Scientist: Our target is a DUF1090 family protein from the Telluria group, possibly just one domain of it: MMQMKTLAVLACFMASGTTQASSATPKDVQAFIRNANACEHFAGEFDGSLSEKRQREIERSVVKHCQAAQKQLEQLSAKYKNDPRVSEIIRAQTNDSVTSFR

The starting binder is a nanobody: QVQLVESGGGLVQAGGSLRLSCAASGSIFNILSMGWYRQAPGKQRELVAAINRADKTYYADSVKGRFTISRDNAKNTVYLQMNSLKPGDTAVYYCNLHQLDGPRLESYWGQGTQVTVSS

The two are predicted to dock like this:
């Protein structure tokens, strides 16, 4: 009935051949991007067809990553407010799952 | 509190169609999924169809190809188009919504709408 979804790991980073060298994105912003992507990934995995155990696993992952991403977004937006290049990276990597999380 | 109001049920002959709607209102924060369950007399409630925030859908095997779930995010509404209805589809259909309120996963149910398929 309910069948296993392959363990959907957040490692679905797109092969982005257009990023400048990774040293051009500050490490604190890179950490935010990882949490923002995980937040969106796990929020998109949730549905009522999953076992109760899997639903709770996903819930915990959504809470963990979305809370972290929201806190980072707040801190990084302030930190880089006068750096247009980094601020644009933060904006471009921010998604609805992060911003709608309370 | 979230309130779910189902509509669109009724009596229909086998082979016919119905479209169910479910509108969510109230304290809506972070909807993860909405879906439709059904319960026939003397049977356990079963998941019929669901759609999550990534637009991934689920259908019970008994309804695949006949039922289609969709949603309208602007109205916080989910729909179930039911085609080629069979007497075995007769049940009360319930709307369900899962959302996150901070760290808390909440589940809400509608009052149900009767679907009766006559042969």
């Amino acid at each position: 009935m309910m069948q296993m979804k392959t363990l959907a790991v957040l490692a679905c980073f797109m092969a982005s051949g257009t990023t400048q060298a990774s040293s051009a994105t500050p490490k604190d912003v890179q950490a935010f991007i990882r949490n923002a992507n995980a937040c969106e990934h796990f929020a998109g995995e949730f549905d009522g067809s999953l076992s109760e155990k899997r639903q709770r696993e996903i819930e915990r992952s959504v809470v963990k990553h979305c809370q972290a991403a929201q806190k980072q977004l707040e801190q990084l937006s302030a930190k880089y407010k006068n750096d247009p290049r980094v601020s644009e990276i933060i904006r471009a990597q921010t998604n609805d799952s992060v911003t709608s999380f309370r | 509190q979230v309130q779910l109001v189902e509509s669109g049920g009724g009596l229909v002959q086998a082979g016919g169609s119905l479209r169910l709607s479910c509108a969510a209102s109230g304290s809506i924060f972070n909807i993860l999924s909405m879906g439709w369950y059904r319960q026939a007399p003397g049977k356990q409630r079963e998941l019929v169809a669901a759609i999550n925030r990534a637009d991934k859908t689920y259908y019970a095997d008994s309804v695949k190809g006949r039922f289609t779930i969709s949603r309208d995010n602007a109205k916080n509404t989910v729909y179930l188009q039911m085609n080629s209805l069979k007497p075995g589809d007769t049940a009360v259909y319930y709307c369900n919504l899962h959302q996150l309120d901070g760290p808390r996963l909440e589940s809400y149910w509608g009052q149900g709408t009767q679907v009766t398929v006559s042969s």

How does it sit?

Colleague: The structures and binding outcomes here are all computer predictions, not measurements. With each chain numbered sequentially, CDR1 reaches the target's Ala43, Phe46 and Arg102. CDR2 lies along its Ala43-to-Ser49 stretch and bonds to its Ser97. CDR3 covers the target's Phe46 and helical Glu59, Val62 and Val63, and meets its terminal Phe101 and Arg102.

Scientist: In CDR2, Tyr58 rests against the target's Ser49. What does Tyr58→Phe do?

Colleague: That variant is expected to be a stronger binder and becomes the template, the design we build on. Phe58 meets the target's Phe46 and Asp47, while binder Asn30 gains contact with the target's tail. The gain may reflect this resettling more than the missing hydroxyl itself.

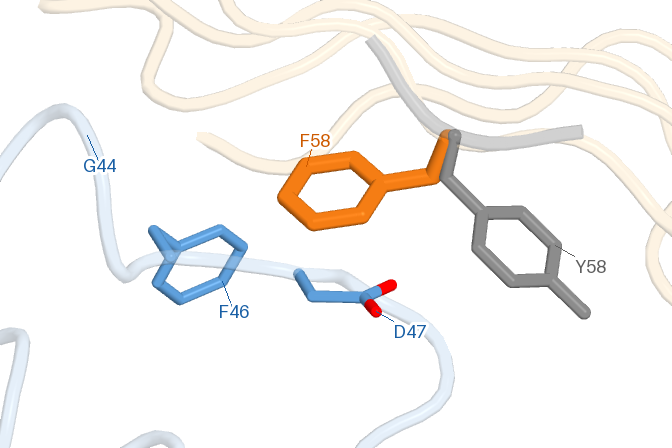
Tyr58→Phe near target Phe46 and Asp47, with the old binder overlaid on the new pose, the old side chain gray, the new orange and target residues blue. Here and below, any dashes link polar atoms that lie close in one sampled model; the text counts only contacts that most of the models share.

Scientist: What about Phe29→Tyr, Asn30→Leu and His98→Tyr? The first two old residues bond to the target's Arg102, Asn30 also touches its Phe101, and His98 contacts its Phe46 and Gly48.

Colleague: We get a new template, expected to be a much stronger binder. The pose shifts. Tyr29 hydrogen-bonds to target Arg102, Leu30 nestles against target Ser97, Ser100 and Phe101, and Tyr98 keeps histidine's partners. Added nonpolar contact plausibly helps, but no edit can be credited alone.

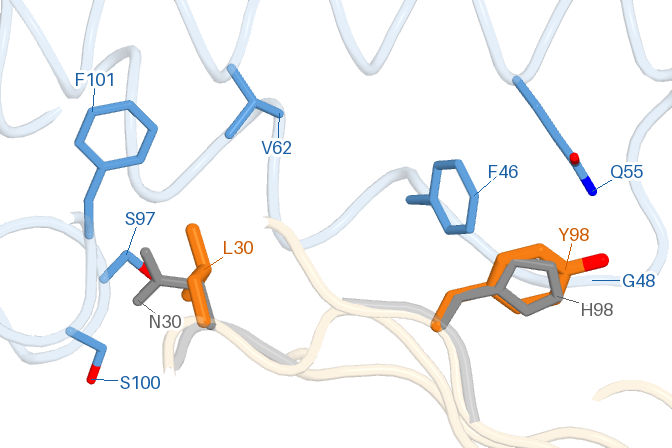
Asn30→Leu and His98→Tyr near target Phe46, Ser97 and Phe101, with the old binder overlaid on the new pose.

Scientist: Take Leu30→Ile, Lys56→His and Asp101→Asn. Leu30 sits as you describe, Lys56 grazes the target's Gly44 and Glu45, and Asp101 forms a salt bridge with its Arg102.

Colleague: A weaker binder is expected. Ile30 keeps only target Ser97, His56 skims target Gly44, and neutral Asn101 has no steady partner. Either the reduced packing or the lost charge pair could be responsible.

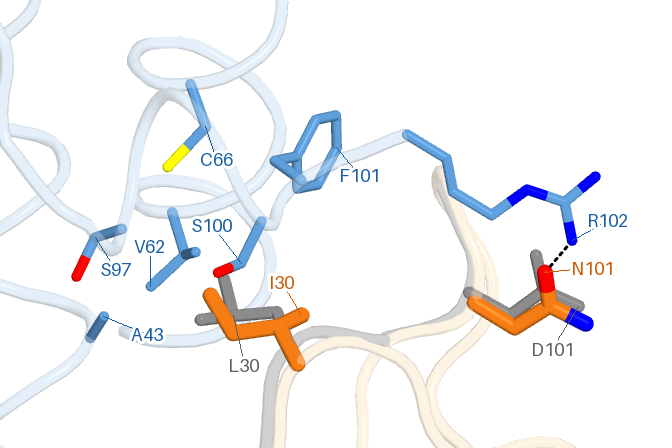
Leu30→Ile and Asp101→Asn near target Ser97, Phe101 and Arg102.

Scientist: And Leu32→Met, Arg53→Tyr and Tyr98→Val? Leu32 touches the target's Ala43 and Phe46, Arg53 its Ala43 and Ser97, and Tyr98 its Phe46 and Gly48.

Colleague: This variant is expected to be a weaker binder. Met32 keeps the same partners, and Tyr53 adds target Gly44, but Val98 no longer reaches target Gly48. Thinner coverage of that loop may be the cost.

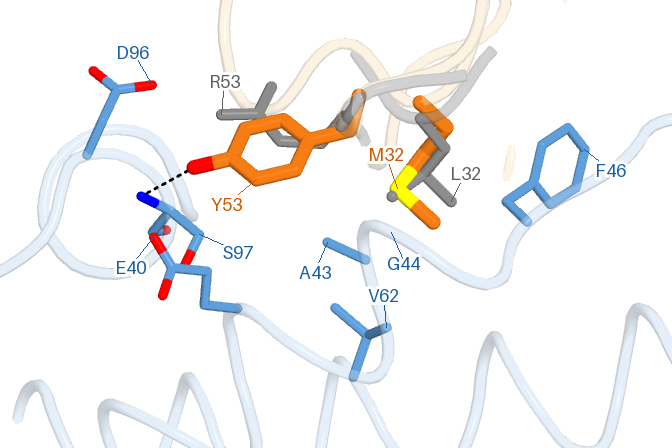
Arg53→Tyr and Leu32→Met near target Ala43, Gly44, Phe46 and Ser97.

Scientist: Suppose we combine the reversion Phe58→Tyr with Leu100→Ile. Phe58 now lies against the target's Ser49, and Leu100 against its Val62 and Val63.

Colleague: Together they are expected to make a stronger binder, so both enter the template. Tyr58 stays on target Ser49. Ile100 keeps both valines and adds target Phe101, while binder Gly102 gains a backbone bond to target Arg102. Isoleucine's branching may suit this hydrophobic patch, though its effect isn't isolated.

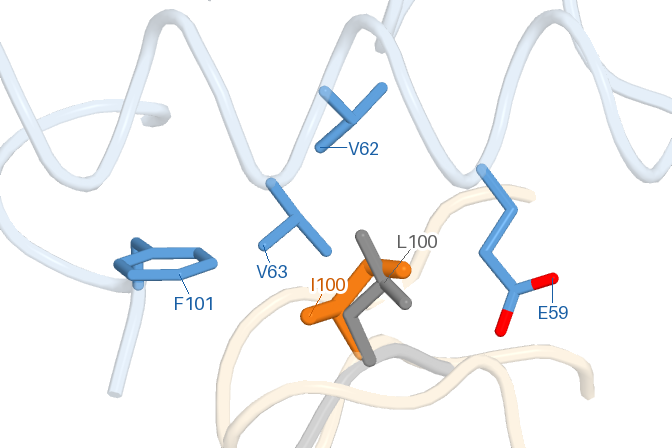
Leu100→Ile among target Glu59, Val62, Val63 and Phe101.

Scientist: Arg53 leans on the target's Ala43 and hydrogen-bonds to its Ser97. How does Arg53→Trp fare alone?

Colleague: It is expected to be a weaker binder. Trp53 finds no lasting contact. The bulky, rigid ring probably cannot follow arginine's flexible path to those residues.

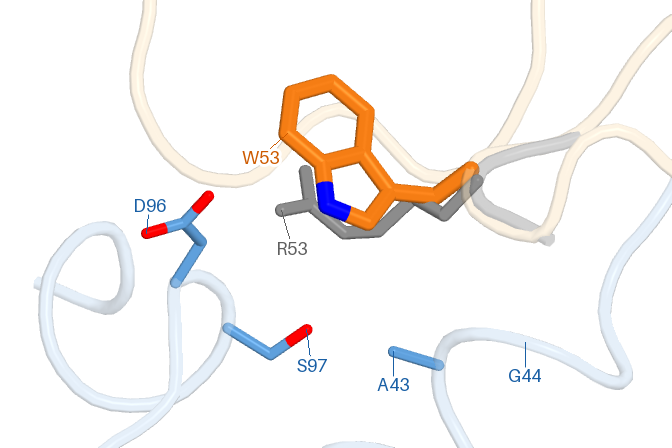
Arg53→Trp near target Ala43 and Ser97.

Scientist: Consider Leu30→Tyr with Ala50→Lys. Leu30 contacts the target's Ser97, Ser100 and Phe101, and Ala50 its Asp47.

Colleague: Here we expect a much weaker binder. Yet Tyr30 reaches additional residues, and Lys50 forms a salt bridge with target Asp47. Binder Ser33 and Leu47 lose contacts along the target's Asp47-to-Ser49 loop, so the larger side chains may disturb the fit.

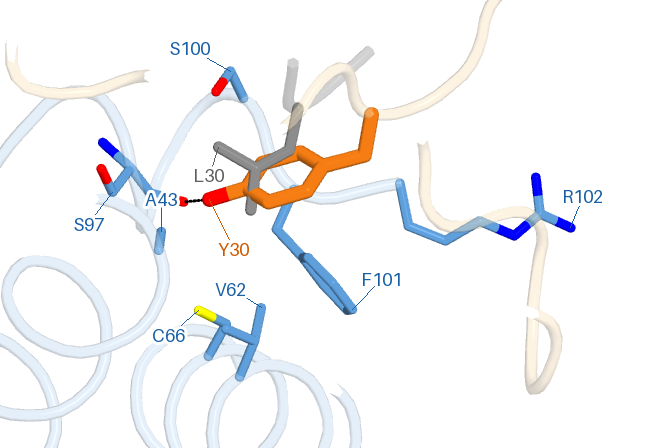
Leu30→Tyr near target Ala43, Val62, Ser97 and Phe101.

Scientist: What of Leu30→Val, Asn52→Phe and Leu105→Tyr? Leu30 has those same partners, Asn52 bonds to the target's Gly44 backbone, and Leu105 contacts its Phe46 and Glu59.

Colleague: The expected result is a far weaker binder. Val30 keeps only target Phe101, Phe52 trades its hydrogen bond for contact with the loop, and Tyr105 leaves target Phe46 for the helix. Several anchors change together, and any could matter.

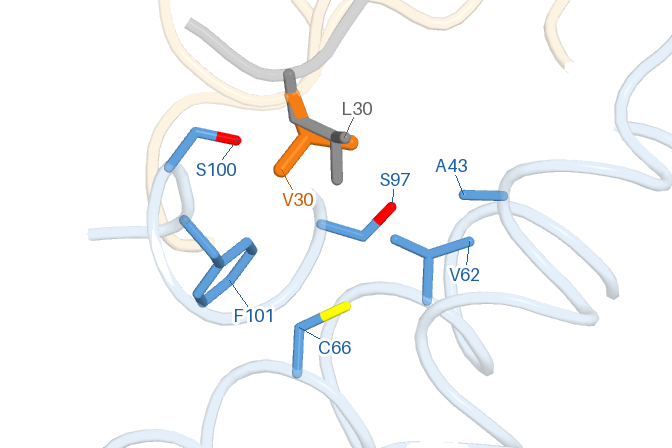
Leu30→Val near target Ser97, Ser100 and Phe101.

Scientist: How about Leu30→Pro, at that site beside the target's Phe101, with Tyr58→Arg, where the ring meets its Ser49?

Colleague: That pair is expected to give a much weaker binder. Arg58 forms a salt bridge with target Asp47, but Pro30 touches only target Ser100. Proline may both shrink the contact and constrain CDR1.

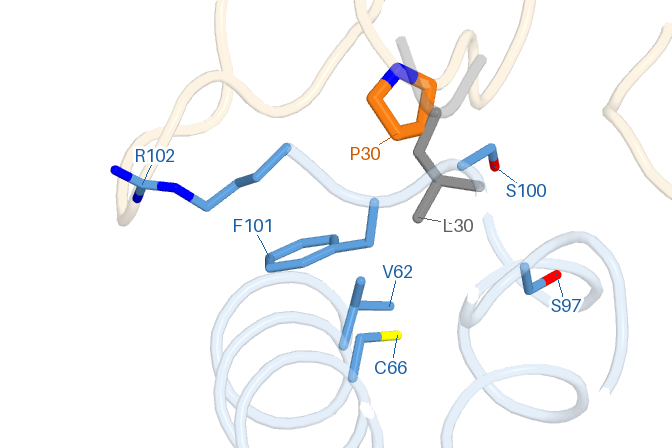
Leu30→Pro near target Ser97, Ser100 and Phe101.

Scientist: In CDR3, take Ile100→Pro, Asp101→Gln and Pro103→Arg. Ile100 covers the target's Val62, Val63 and Phe101. Asp101 now only brushes its Arg102, and Pro103 its Glu59 and Val63.

Colleague: Predicted binding is about the same, and the template stays. Pro100 retains only target Phe101, Gln101 remains marginal, and Arg103 settles against target Val63, perhaps compensating.

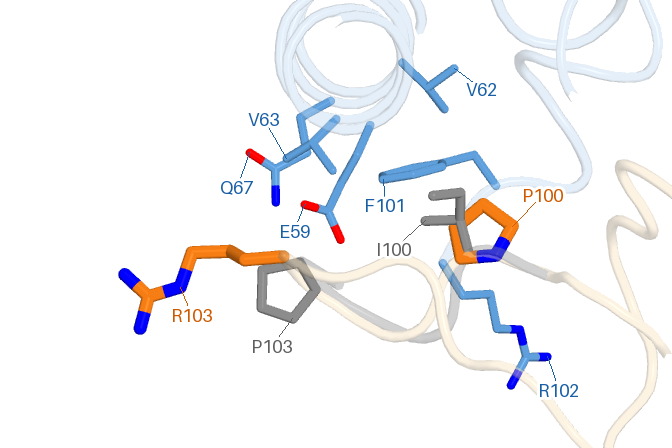
Ile100→Pro and Pro103→Arg near target Val62, Val63 and Phe101.

Scientist: Binder Gly102 shares a backbone hydrogen bond with the target's Arg102. What happens with Gly102→Val?

Colleague: The variant is expected to be neither stronger nor weaker. Valine keeps the bond and adds contact with target Phe101 and Arg102, while binder Ile100 loses target Val63. Those changes may cancel.

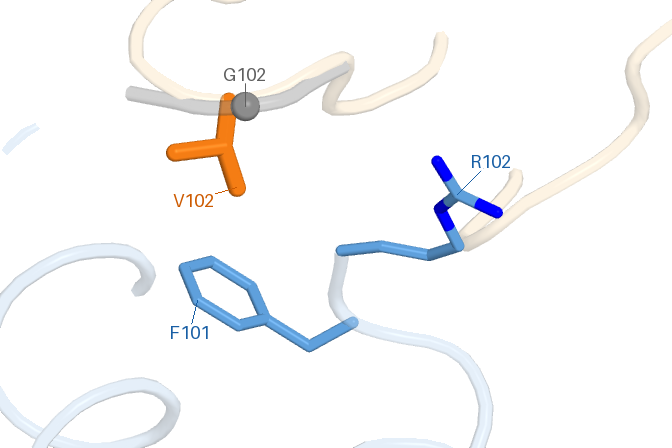
Gly102→Val beside target Phe101 and Arg102.

Scientist: And Tyr29→His, where the ring lies against the target's Arg102?

Colleague: Little change in binding is expected, so tyrosine stays. His29 contacts the same arginine, suggesting either ring can serve.

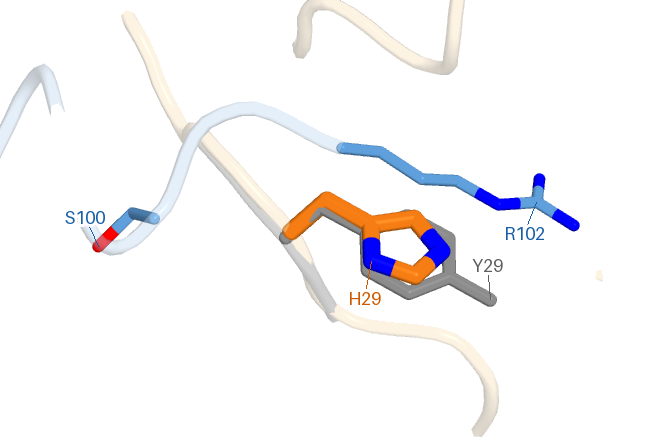
Tyr29→His near target Ser100 and Arg102.

Scientist: What about Ala54→Ser and Arg104→Lys? Ala54 touches the target's Gly44, and Arg104 grazes its Glu59.

Colleague: Expected binding stays level, and neither edit is kept. Ser54 hydrogen-bonds to the glycine's backbone, and Lys104 remains peripheral. The new bond may merely replace one with water.

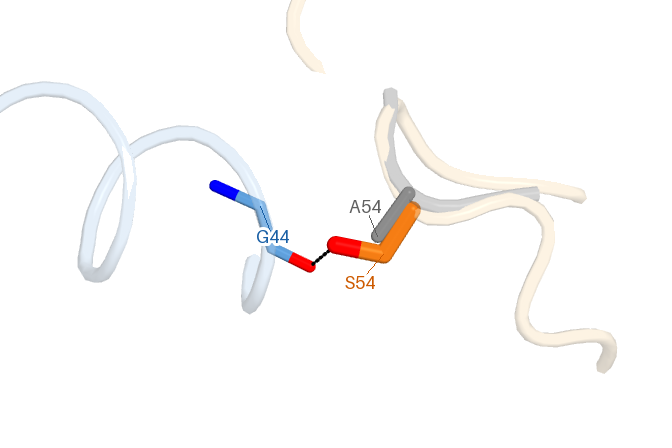
Ala54→Ser beside target Gly44.

Scientist: Take Leu30→Met, Arg53→His and Tyr98→Met. Leu30 meets the target's Ser97, Ser100 and Phe101, Arg53 its Ala43 and Ser97, and Tyr98 its Phe46.

Colleague: A far weaker binder is expected. Met30 swaps target Ser100 for Val62, while His53 and Met98 retain their partners. A couple of contacts fade elsewhere, but that hardly explains so large a drop.

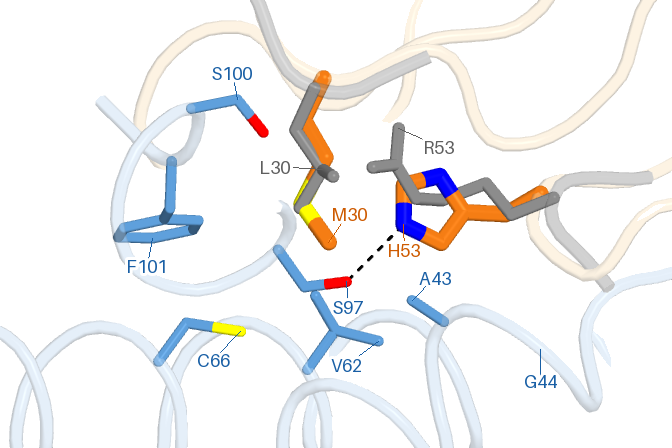
Leu30→Met and Arg53→His near target Ala43, Val62, Ser97 and Phe101.

Scientist: And Ile28→Leu with Pro103→Ala? Ile28 has no stable partner, and Pro103 only skims the target's Glu59 and Val63.

Colleague: This is expected to be a stronger binder and becomes the template. Leu28 still makes no steady contact, but Ala103 forms a backbone hydrogen bond with target Arg102. Unlike proline, alanine has a backbone NH to donate, which may explain the gain, though Leu28 could contribute indirectly.

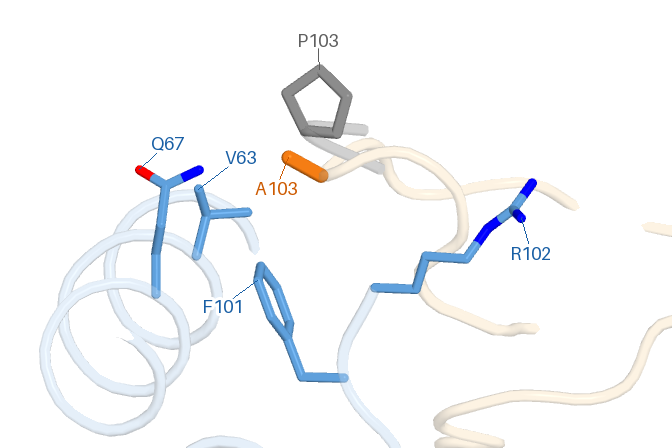
Pro103→Ala near target Val63, Phe101 and Arg102.

Scientist: What about Tyr29→Asn and Leu30→Lys? Tyr29 contacts and hydrogen-bonds to the target's Arg102, and Leu30 now touches its Ala43, Ser97, Ser100 and Phe101.

Colleague: We expect a much weaker binder. Asn29 only grazes the tail, Lys30 keeps just target Ser100 and Phe101, and CDR3 loses its salt bridge and Ala103's bond to target Arg102. Losing the ring and placing a charge beside a hydrophobic patch could both loosen that end.

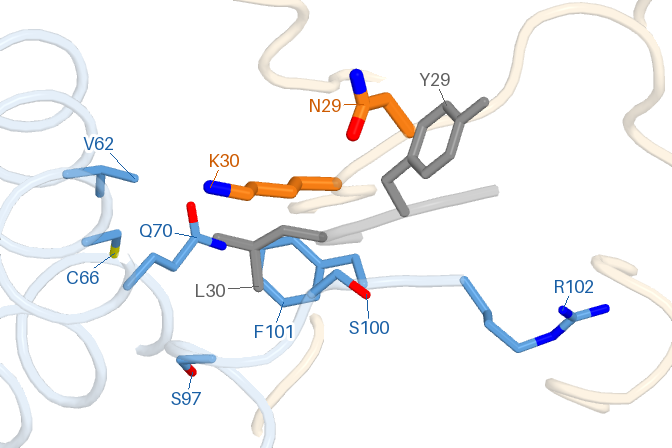
Leu30→Lys and Tyr29→Asn near target Ser100, Phe101 and Arg102.

Scientist: Which design comes out best overall?

Colleague: The template carrying Ile28→Leu, Phe29→Tyr, Asn30→Leu, His98→Tyr, Leu100→Ile and Pro103→Ala. Its interface is confidently modelled, and it is expected to be a much stronger binder than the start: QVQLVESGGGLVQAGGSLRLSCAASGSLYLILSMGWYRQAPGKQRELVAAINRADKTYYADSVKGRFTISRDNAKNTVYLQMNSLKPGDTAVYYCNLYQIDGARLESYWGQGTQVTVSS

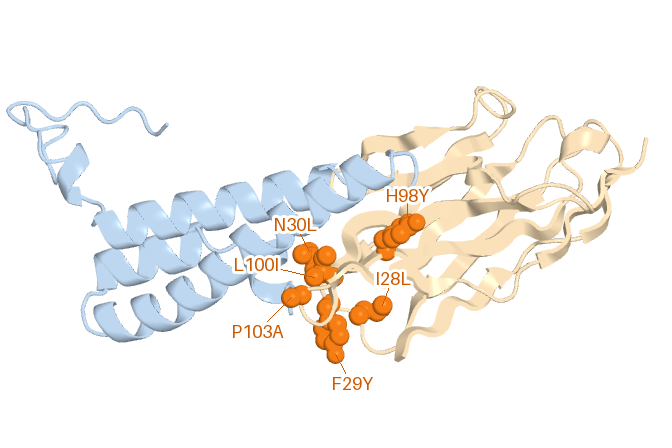
The final complex, with the target pale blue, the binder pale orange and side chains differing from the start as orange spheres.

Scientist: So what does this target want from a binder?

Colleague: The predictions favor nonpolar contact around its Phe101, from binder Leu30 and Ile100. Every variant replacing Leu30 is expected to be weaker, although each carries other edits too. They also favor surrounding the target's Arg102 with a ring at binder position 29, Asp101's charge and CDR3 backbone bonds, with alanine at 103.

On the other side, the favored design covers the target's Phe46 with Leu32, Tyr98 and Leu105, bonds Asn52 to its Gly44, and reaches its Ser97 with Arg53. Binder position 58 accepts either tyrosine or phenylalanine, and the tested edits at 54, 102 and 104 change little.

The predictions argue against tryptophan at binder position 53 and, less directly, against long positive side chains at 50 or 58. Both variants gaining a salt bridge to target Asp47 are expected to be much weaker, so an attractive new contact does not guarantee a better overall fit.